# Nanobody substitutions against a Streptomycetaceae HTH crp-type domain-containing protein

The target was an HTH crp-type domain-containing protein from Streptomycetaceae, or possibly one domain of it.

Target sequence: MMLYSSTALWSILPDLDLPPATMRVLARLQSVQQPGGLIVESQVDMAGALGLSQVTVSRSMRTLRERNLVIGPRGAKRLHPLIAGYASSEDYERAAIEAVRRDDIPDITVPLYVQPPPRVGHAPPLSAVS

Starting nanobody (VHH), numbered sequentially: QVQLQQSGGGLVQAGGSLRLSCAASGRTGSILATGWFRQAPGKEREFVGGIRRIISGTTYADSVRGRFTISRDDAKATVYLQMNSLKPEDTAVYYCATSNRARASYNPSDYDIWGQGTQVTVSS

Modelled complex:
Amino acid sequence: MMLYSSTALWSILPDLDLPPATMRVLARLQSVQQPGGLIVESQVDMAGALGLSQVTVSRSMRTLRERNLVIGPRGAKRLHPLIAGYASSEDYERAAIEAVRRDDIPDITVPLYVQPPPRVGHAPPLSAVS
Amino acid sequence: QVQLQQSGGGLVQAGGSLRLSCAASGRTGSILATGWFRQAPGKEREFVGGIRRIISGTTYADSVRGRFTISRDDAKATVYLQMNSLKPEDTAVYYCATSNRARASYNPSDYDIWGQGTQVTVSS
Repeated sequence: MMLYSSTALWSILPDLDLPPATMRVLARLQSVQQPGGLIVESQVDMAGALGLSQVTVSRSMRTLRERNLVIGPRGAKRLHPLIAGYASSEDYERAAIEAVRRDDIPDITVPLYVQPPPRVGHAPPLSAVS
Repeated sequence: QVQLQQSGGGLVQAGGSLRLSCAASGRTGSILATGWFRQAPGKEREFVGGIRRIISGTTYADSVRGRFTISRDDAKATVYLQMNSLKPEDTAVYYCATSNRARASYNPSDYDIWGQGTQVTVSS
């Protein structure tokens, strides 16, 4: 299905600082969405399609929801209107206006700084003497 | 961690023009909106105008519409406020501010990082 979308996601993607698996899940959502960003694919099927564990997909979806890139109830989840695809450019423009006007549509944000990576294999100096 | 450096400003006679600059450095990809505000002595800070990155268009307070223009140079990470047909009531300290929110608008609380301020004085 041919969908129309803005370049909004691409313009912010480098700065969203998403984990690699989360970027793969987001790309999958973009590719399988129905008009308006509606996602009907189950996490099980998504995990199979991406070669990821169900736990990894679940974590990735939680991250996307925390960033408001995926919104809506579990039974009717969708991509945020500003990054979703539509059947026409007119549908996109209408949805984008609604996303700005309505207070019940959460805002997209970009992190103000990159979170330091978790300490891996590093122990406090006293423990490191082993 | 975005830092803002303001420049421009100064004294100008009524009817004159000035251009203010707001140069961002650091993690400038996090900037989704830049707003201009001003504050005259004894008055509340007021919105002048703003420009947003993924929600297209510029917005202006009614008091400056048609006289002020906001533009953005993405390569320099700089936003400009061109002020034409200046009036004595435009006299204020002008601030630029940036937001990491796509919907940031006229509310100062939408903005996270603030410039140091630039005095604009319009004499009659």

Every structure and binding outcome described here was predicted computationally, not measured.

## R52→Q, R101→I and R103→E

This variant was computed to be strongly unfavorable, so the starting nanobody remained the working design. Binder R103 had formed a salt bridge with target D103 and hydrogen bonds to the target backbone at V100, R102 and I105. Reversing its charge was a plausible cause, but the variant could not be placed reliably, and the three substitutions could not be separated.

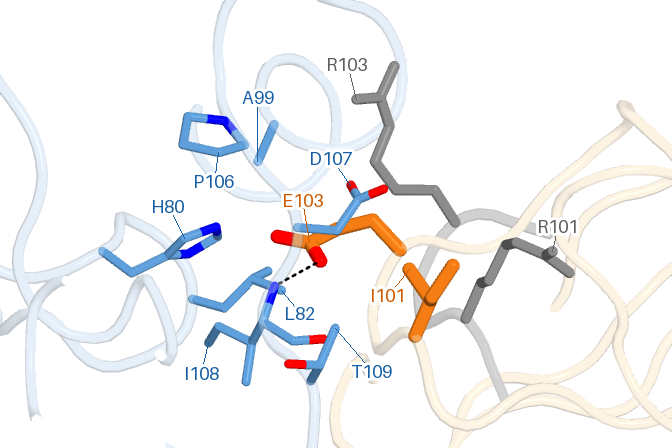
R103→E and R101→I near target A99, D107 and T109, with old side chains gray, new ones orange and target residues blue. These views use one predicted model apiece and draw its polar contacts as dashes; the text follows the consensus of the predictions, so the two can differ.

## R103→K

Predicted affinity increased, and this variant became the working design. Lysine gave up the salt bridge to target D103, kept the hydrogen bonds to the R102 and I105 backbone, and bonded to A99 instead of V100. Its compact ammonium group may have fitted better among these backbone carbonyls.

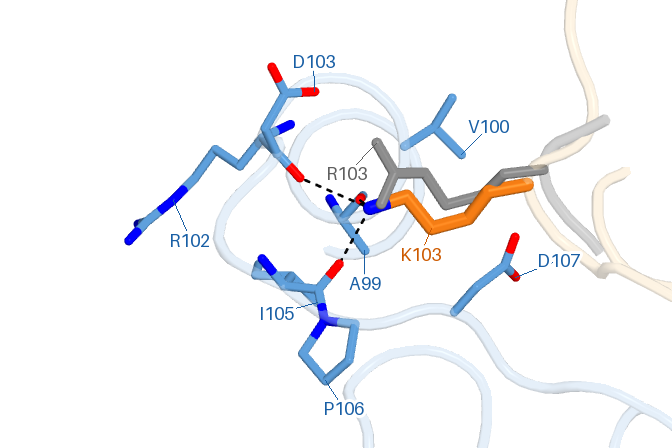
R103→K beside target A99, R102, D103 and I105.

## A102→V and K103→R

The pair was predicted to destabilize the complex greatly and was dropped. Valine reached target L82, but the binder backbone at 102 lost its hydrogen bond to target D107. Arginine bonded to the same residues as lysine, without packing against target A99. Undoing the previous substitution probably accounted for part of the loss.

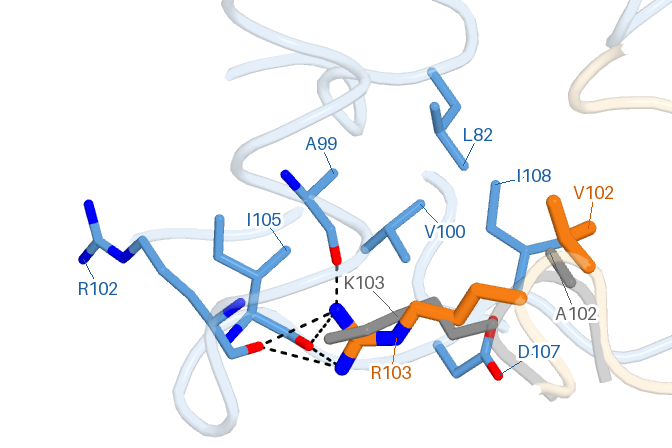
K103→R and A102→V among target L82, A99, D107 and I108.

## L32→T and N100→K

The predicted effect was strongly negative, and neither substitution was kept. Binder L32 had rested against target V110, while N100 had hydrogen-bonded to that residue's backbone. A smaller polar group and a new charge may have suited this hydrophobic stretch poorly, though no dependable binding arrangement emerged to confirm it.

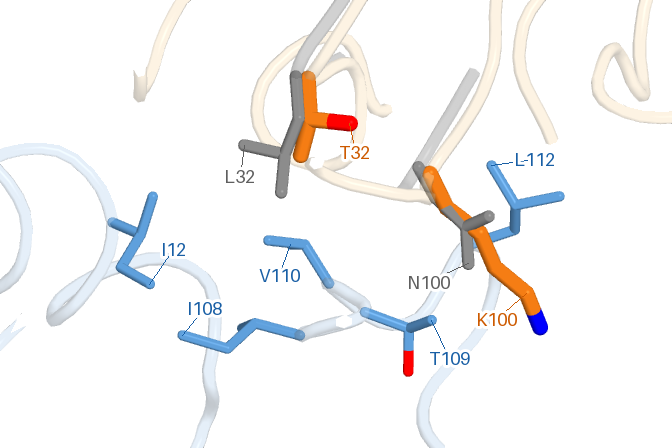
N100→K and L32→T near target I12, V110 and L112.

## N100→M

Predicted affinity decreased sharply, so asparagine stayed. Methionine preserved the backbone pairing with target V110 and the packing against L112, but could not supply the side-chain hydrogen bond to V110. Binder A102 also stopped packing against target I108. Position 100 appeared to need a short hydrogen-bonding side chain despite its nonpolar neighbors.

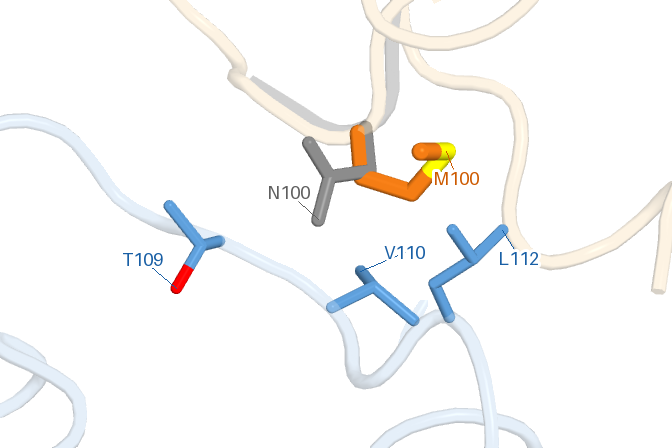
N100→M beside target T109, V110 and L112.

## A102→V, K103→R and S105→Y

Together these were expected to reduce affinity substantially, and the working design was unchanged. Binder position 105 made no lasting contact as either serine or tyrosine. V102 retained its backbone bond to target D107 this time, so losing that bond could not explain both variants carrying V102 and R103.

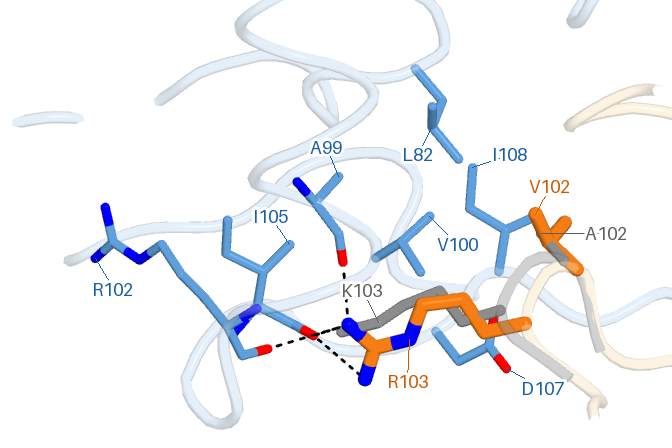
K103→R and A102→V with target L82, V100, D107 and I108.

## A102→F and S105→K

This pair was computed to be favorable and entered the working design. Where alanine had packed only against target I108, phenylalanine also reached H80, L82, A99 and V100, with its backbone bonds intact. Binder K105 added packing against target V100 and a hydrogen bond to its backbone.

Elsewhere, binder R27 gained a salt bridge to target D15, while I55 left target L82 and V100. The aromatic ring probably filled a largely hydrophobic pocket, although either substitution could have contributed.

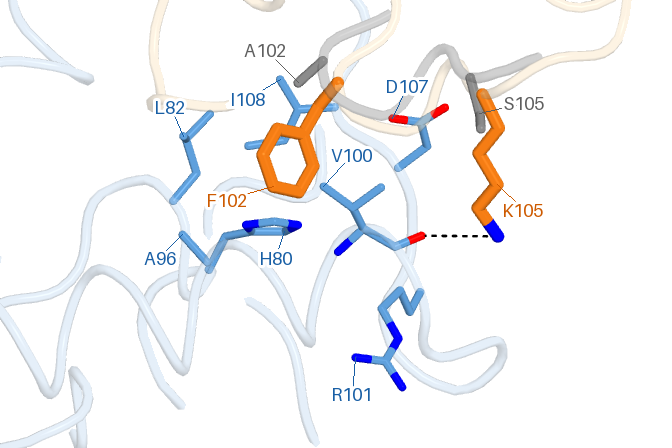
A102→F and S105→K among target H80, L82, V100 and I108.

## R52→T

This substitution was predicted to destabilize the complex markedly and was rejected. Arginine had lain against target V100, whereas threonine made no persistent contact. Binder I55 and F102 also lost contact with target Y92 and A99, respectively, suggesting that the long side chain supported the surrounding packing.

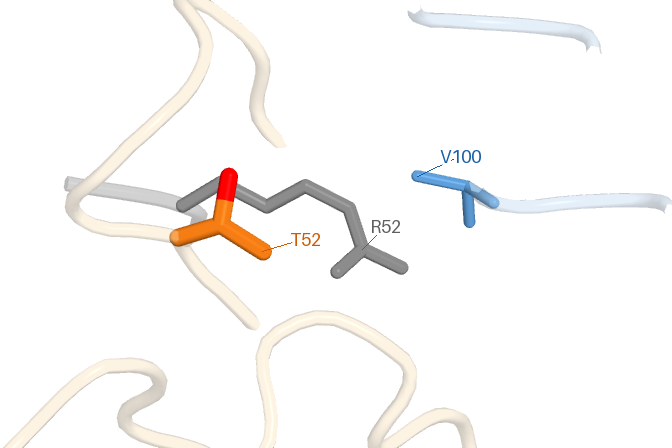
R52→T beside target V100.

## F102→V

Predicted affinity decreased, and phenylalanine was retained. Valine kept the backbone bonds and the contacts with target L82 and I108, but no longer reached H80, A99 or V100. Binder I55 returned to target L82 and V100, apparently without compensating. Because K105 stayed in place, this variant supported a contribution from the ring itself.

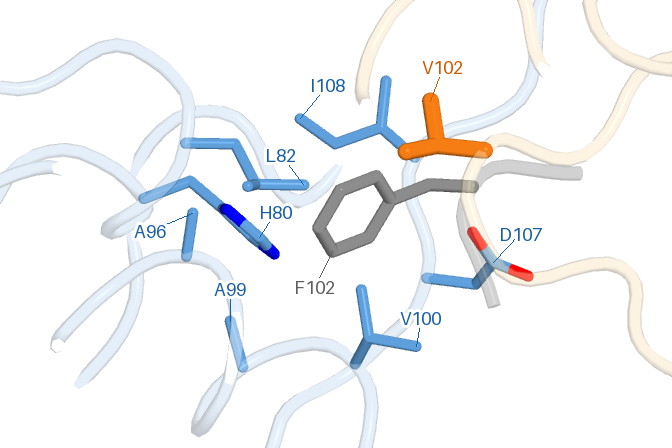
F102→V among target H80, L82, A99, V100 and I108.

## S56→P, F102→V and N107→R

The combination had a strongly negative predicted effect and was set aside. V102 again lost the ring's wider packing. Binder positions 56 and 107 had no sustained target contact before or after, so the contacts did not clearly explain why this variant fared worse than F102→V alone.

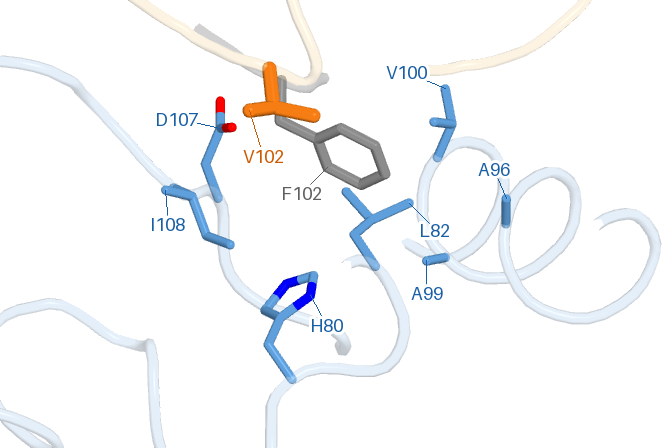
F102→V with target H80, L82, V100 and D107.

## S30→T, I54→V and D112→N

These substitutions were expected to enhance affinity, and all three were carried forward. Threonine, a methyl group larger than serine, kept contact with target V110 and added D15. Valine packed against target L82 in place of A8 and I12, while binder residue 112 only grazed target L112 in either form.

Binder R101 gained a salt bridge to target D107, and binder R27 traded a hydrogen bond to the D15 backbone for one to L112. No single substitution could be credited from this variant.

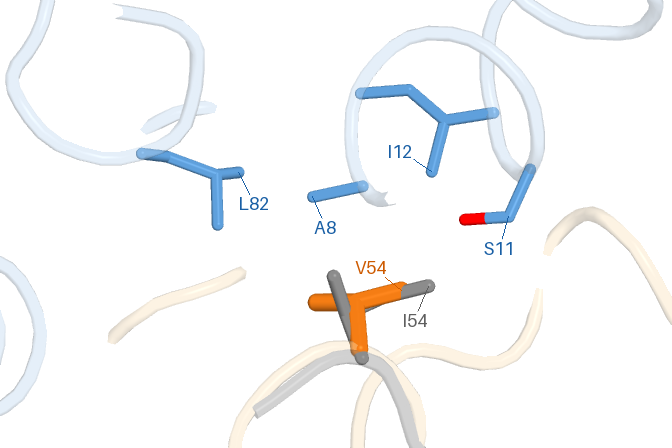
I54→V near target A8, S11, I12 and L82.

## T30→S and I55→V

The variant was computed to be unfavorable and was not adopted. Each substitution removed a carbon and a contact: binder residue 30 lost target D15, and residue 55 lost target Y92. The larger side chains seemed to fill the interface better, though either could have accounted for the difference.

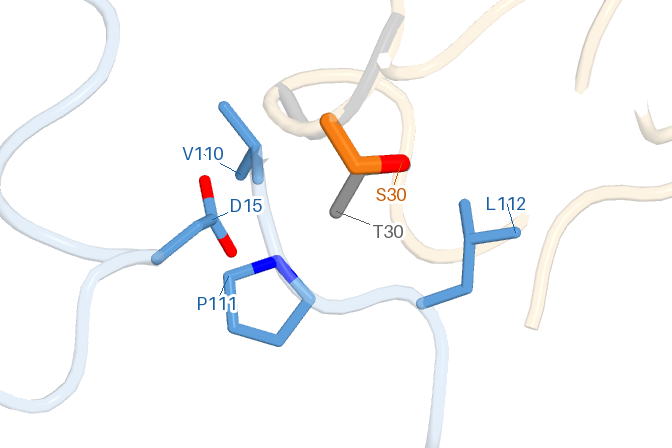
T30→S beside target D15, V110, P111 and L112.

## L32→Y

Predicted affinity decreased steeply, so leucine remained. Instead of contacting target V110, tyrosine packed against I12 and hydrogen-bonded to its backbone. The nanobody shifted, separating binder T30 from target V110 and breaking the bond from binder R53 to target S11. The ring was probably too bulky for the original arrangement.

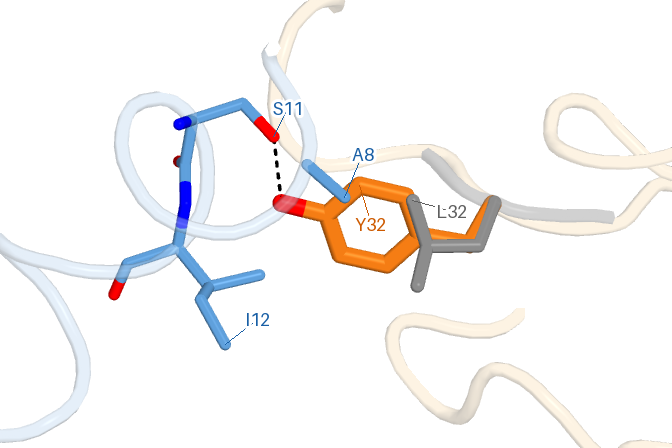
L32→Y near target A8, S11 and I12, with the old binder superimposed on the new pose.

## R53→K and K105→V

The predicted effect was negative, leaving the working design as it was. Lysine at 53 preserved the charge but lost the hydrogen bond to the target S11 backbone, perhaps for lack of reach. Valine at 105 could not bond to the target V100 backbone and only brushed that residue. Either loss could have mattered.

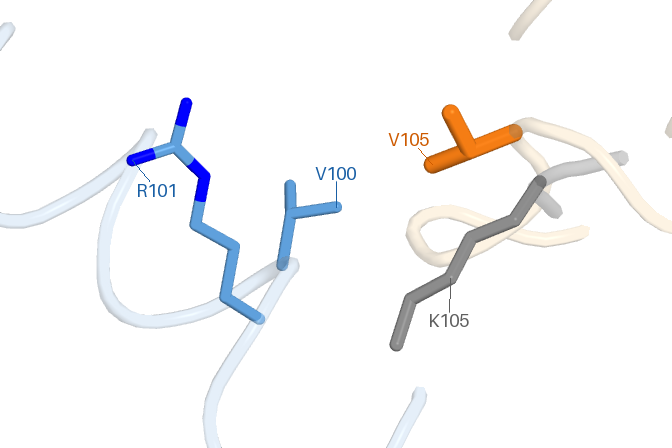
K105→V beside target V100 and R101.

## L32→W and R101→K

This pair was expected to reduce affinity greatly and was discarded. Tryptophan contacted target A8, I12, L82 and I108 rather than V110, and binder K101 touched target D107 without arginine's salt bridge. As with tyrosine, the nanobody moved and R53 lost its bond to the target S11 backbone, again suggesting excess bulk at position 32.

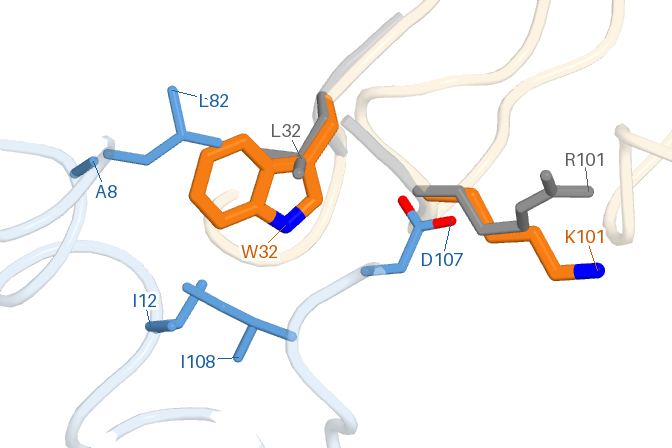
L32→W and R101→K near target A8, I12, L82 and D107, with the old binder superimposed on the new pose.

## V54→I, I55→G and K103→P

These were predicted to destabilize the complex severely, and none was kept. Binder I54 returned to target A8 and I12, while glycine gave up the packing against Y92 and A96. Proline, lacking both an ammonium group and a backbone NH, lost the hydrogen bonds to target R102, I105 and D107. Both kinds of loss likely contributed.

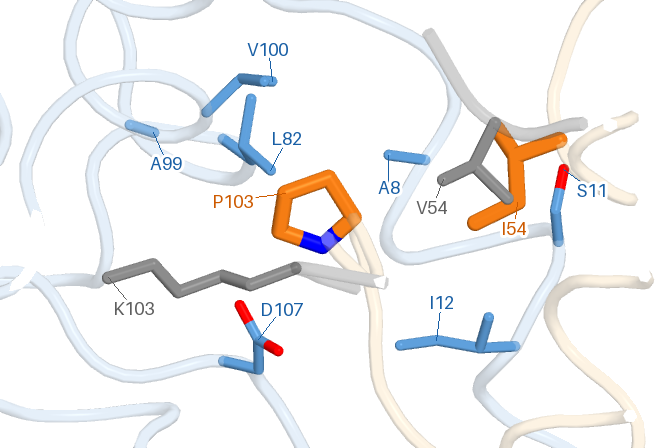
K103→P and V54→I with target A8, I12, L82, V100 and D107.

## R53→Y

Tyrosine was computed to be highly unfavorable, so arginine stayed. The hydrogen bond to the target S11 backbone disappeared, and the ring found no stable partner. The nanobody repositioned, with R52 leaving target V100 and V54 leaving target L82. R53 may therefore have helped hold the binding orientation.

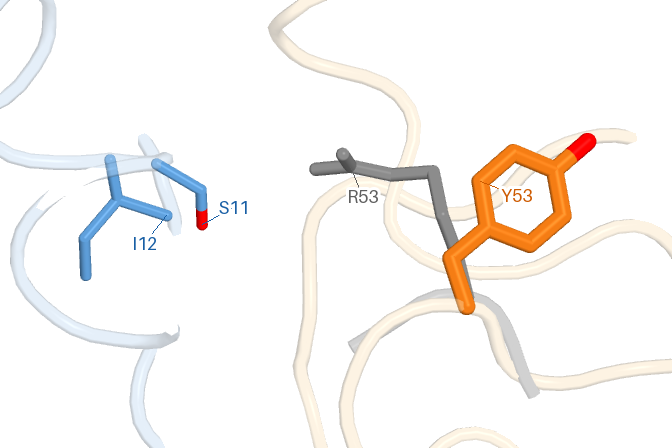
R53→Y near target S11 and I12, with the old binder superimposed on the new pose.

## I55→A, F102→M and K103→N

Predicted affinity decreased greatly, and the variant was dropped. Alanine only skimmed target Y92 and A96. Methionine gained target I12 but lost H80, A99 and V100, while asparagine bonded to the target backbone at V100 instead of R102 and I105. Reduced packing and the missing positive charge were both plausible causes.

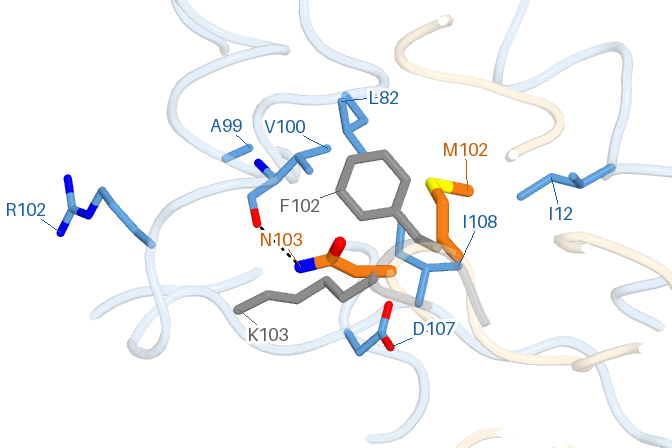
F102→M and K103→N among target I12, L82, V100, R102 and D107.

## The resulting design and the target's preferences

The best design carried S30→T, I54→V, A102→F, R103→K, S105→K and D112→N. It was computed to be far more favorable than the starting nanobody, and its interface was modelled with confidence.

Final sequence: QVQLQQSGGGLVQAGGSLRLSCAASGRTGTILATGWFRQAPGKEREFVGGIRRVISGTTYADSVRGRFTISRDDAKATVYLQMNSLKPEDTAVYYCATSNRFKAKYNPSDYNIWGQGTQVTVSS

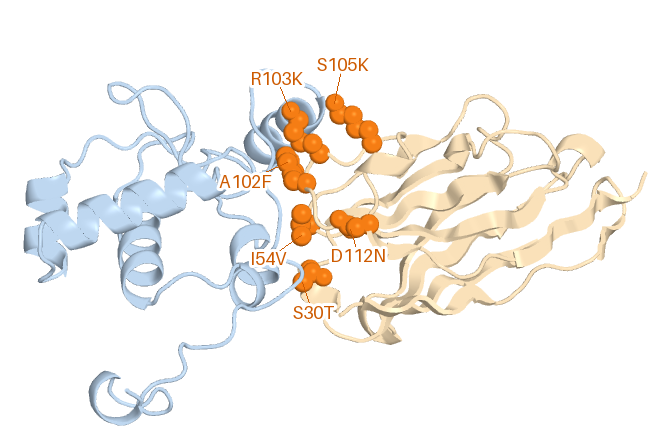
The final complex, with the target pale blue, the binder pale orange and side chains that differ from the start as orange spheres.

The predictions favored a CDR3 whose backbone hydrogen-bonded to target D107, I108 and V110. Along that loop, they preferred a short hydrogen-bond donor at binder position 100 (asparagine), an aromatic ring at 102 (phenylalanine) for the pocket around target L82, and lysine at 103 for the target's backbone carbonyls. The long basic side chains of binder R101 and K105 engaged target D107 and V100, although neither was tested alone.

Outside CDR3, the predictions favored arginine at binder positions 52 and 53 and a medium aliphatic side chain, leucine, at 32. Binder T30, V54 and I55 supplied further packing, with support only from combined substitutions. Binder R27 formed a salt bridge with target D15 but was never varied.

The predictions argued against large aromatics at 32, threonine at 52, tyrosine at 53, methionine at 100 and valine at 102. They also disfavored every combination that shortened residue 55 or removed the positive charge at 103, and every variant that shifted the nanobody's position, even when it made new contacts.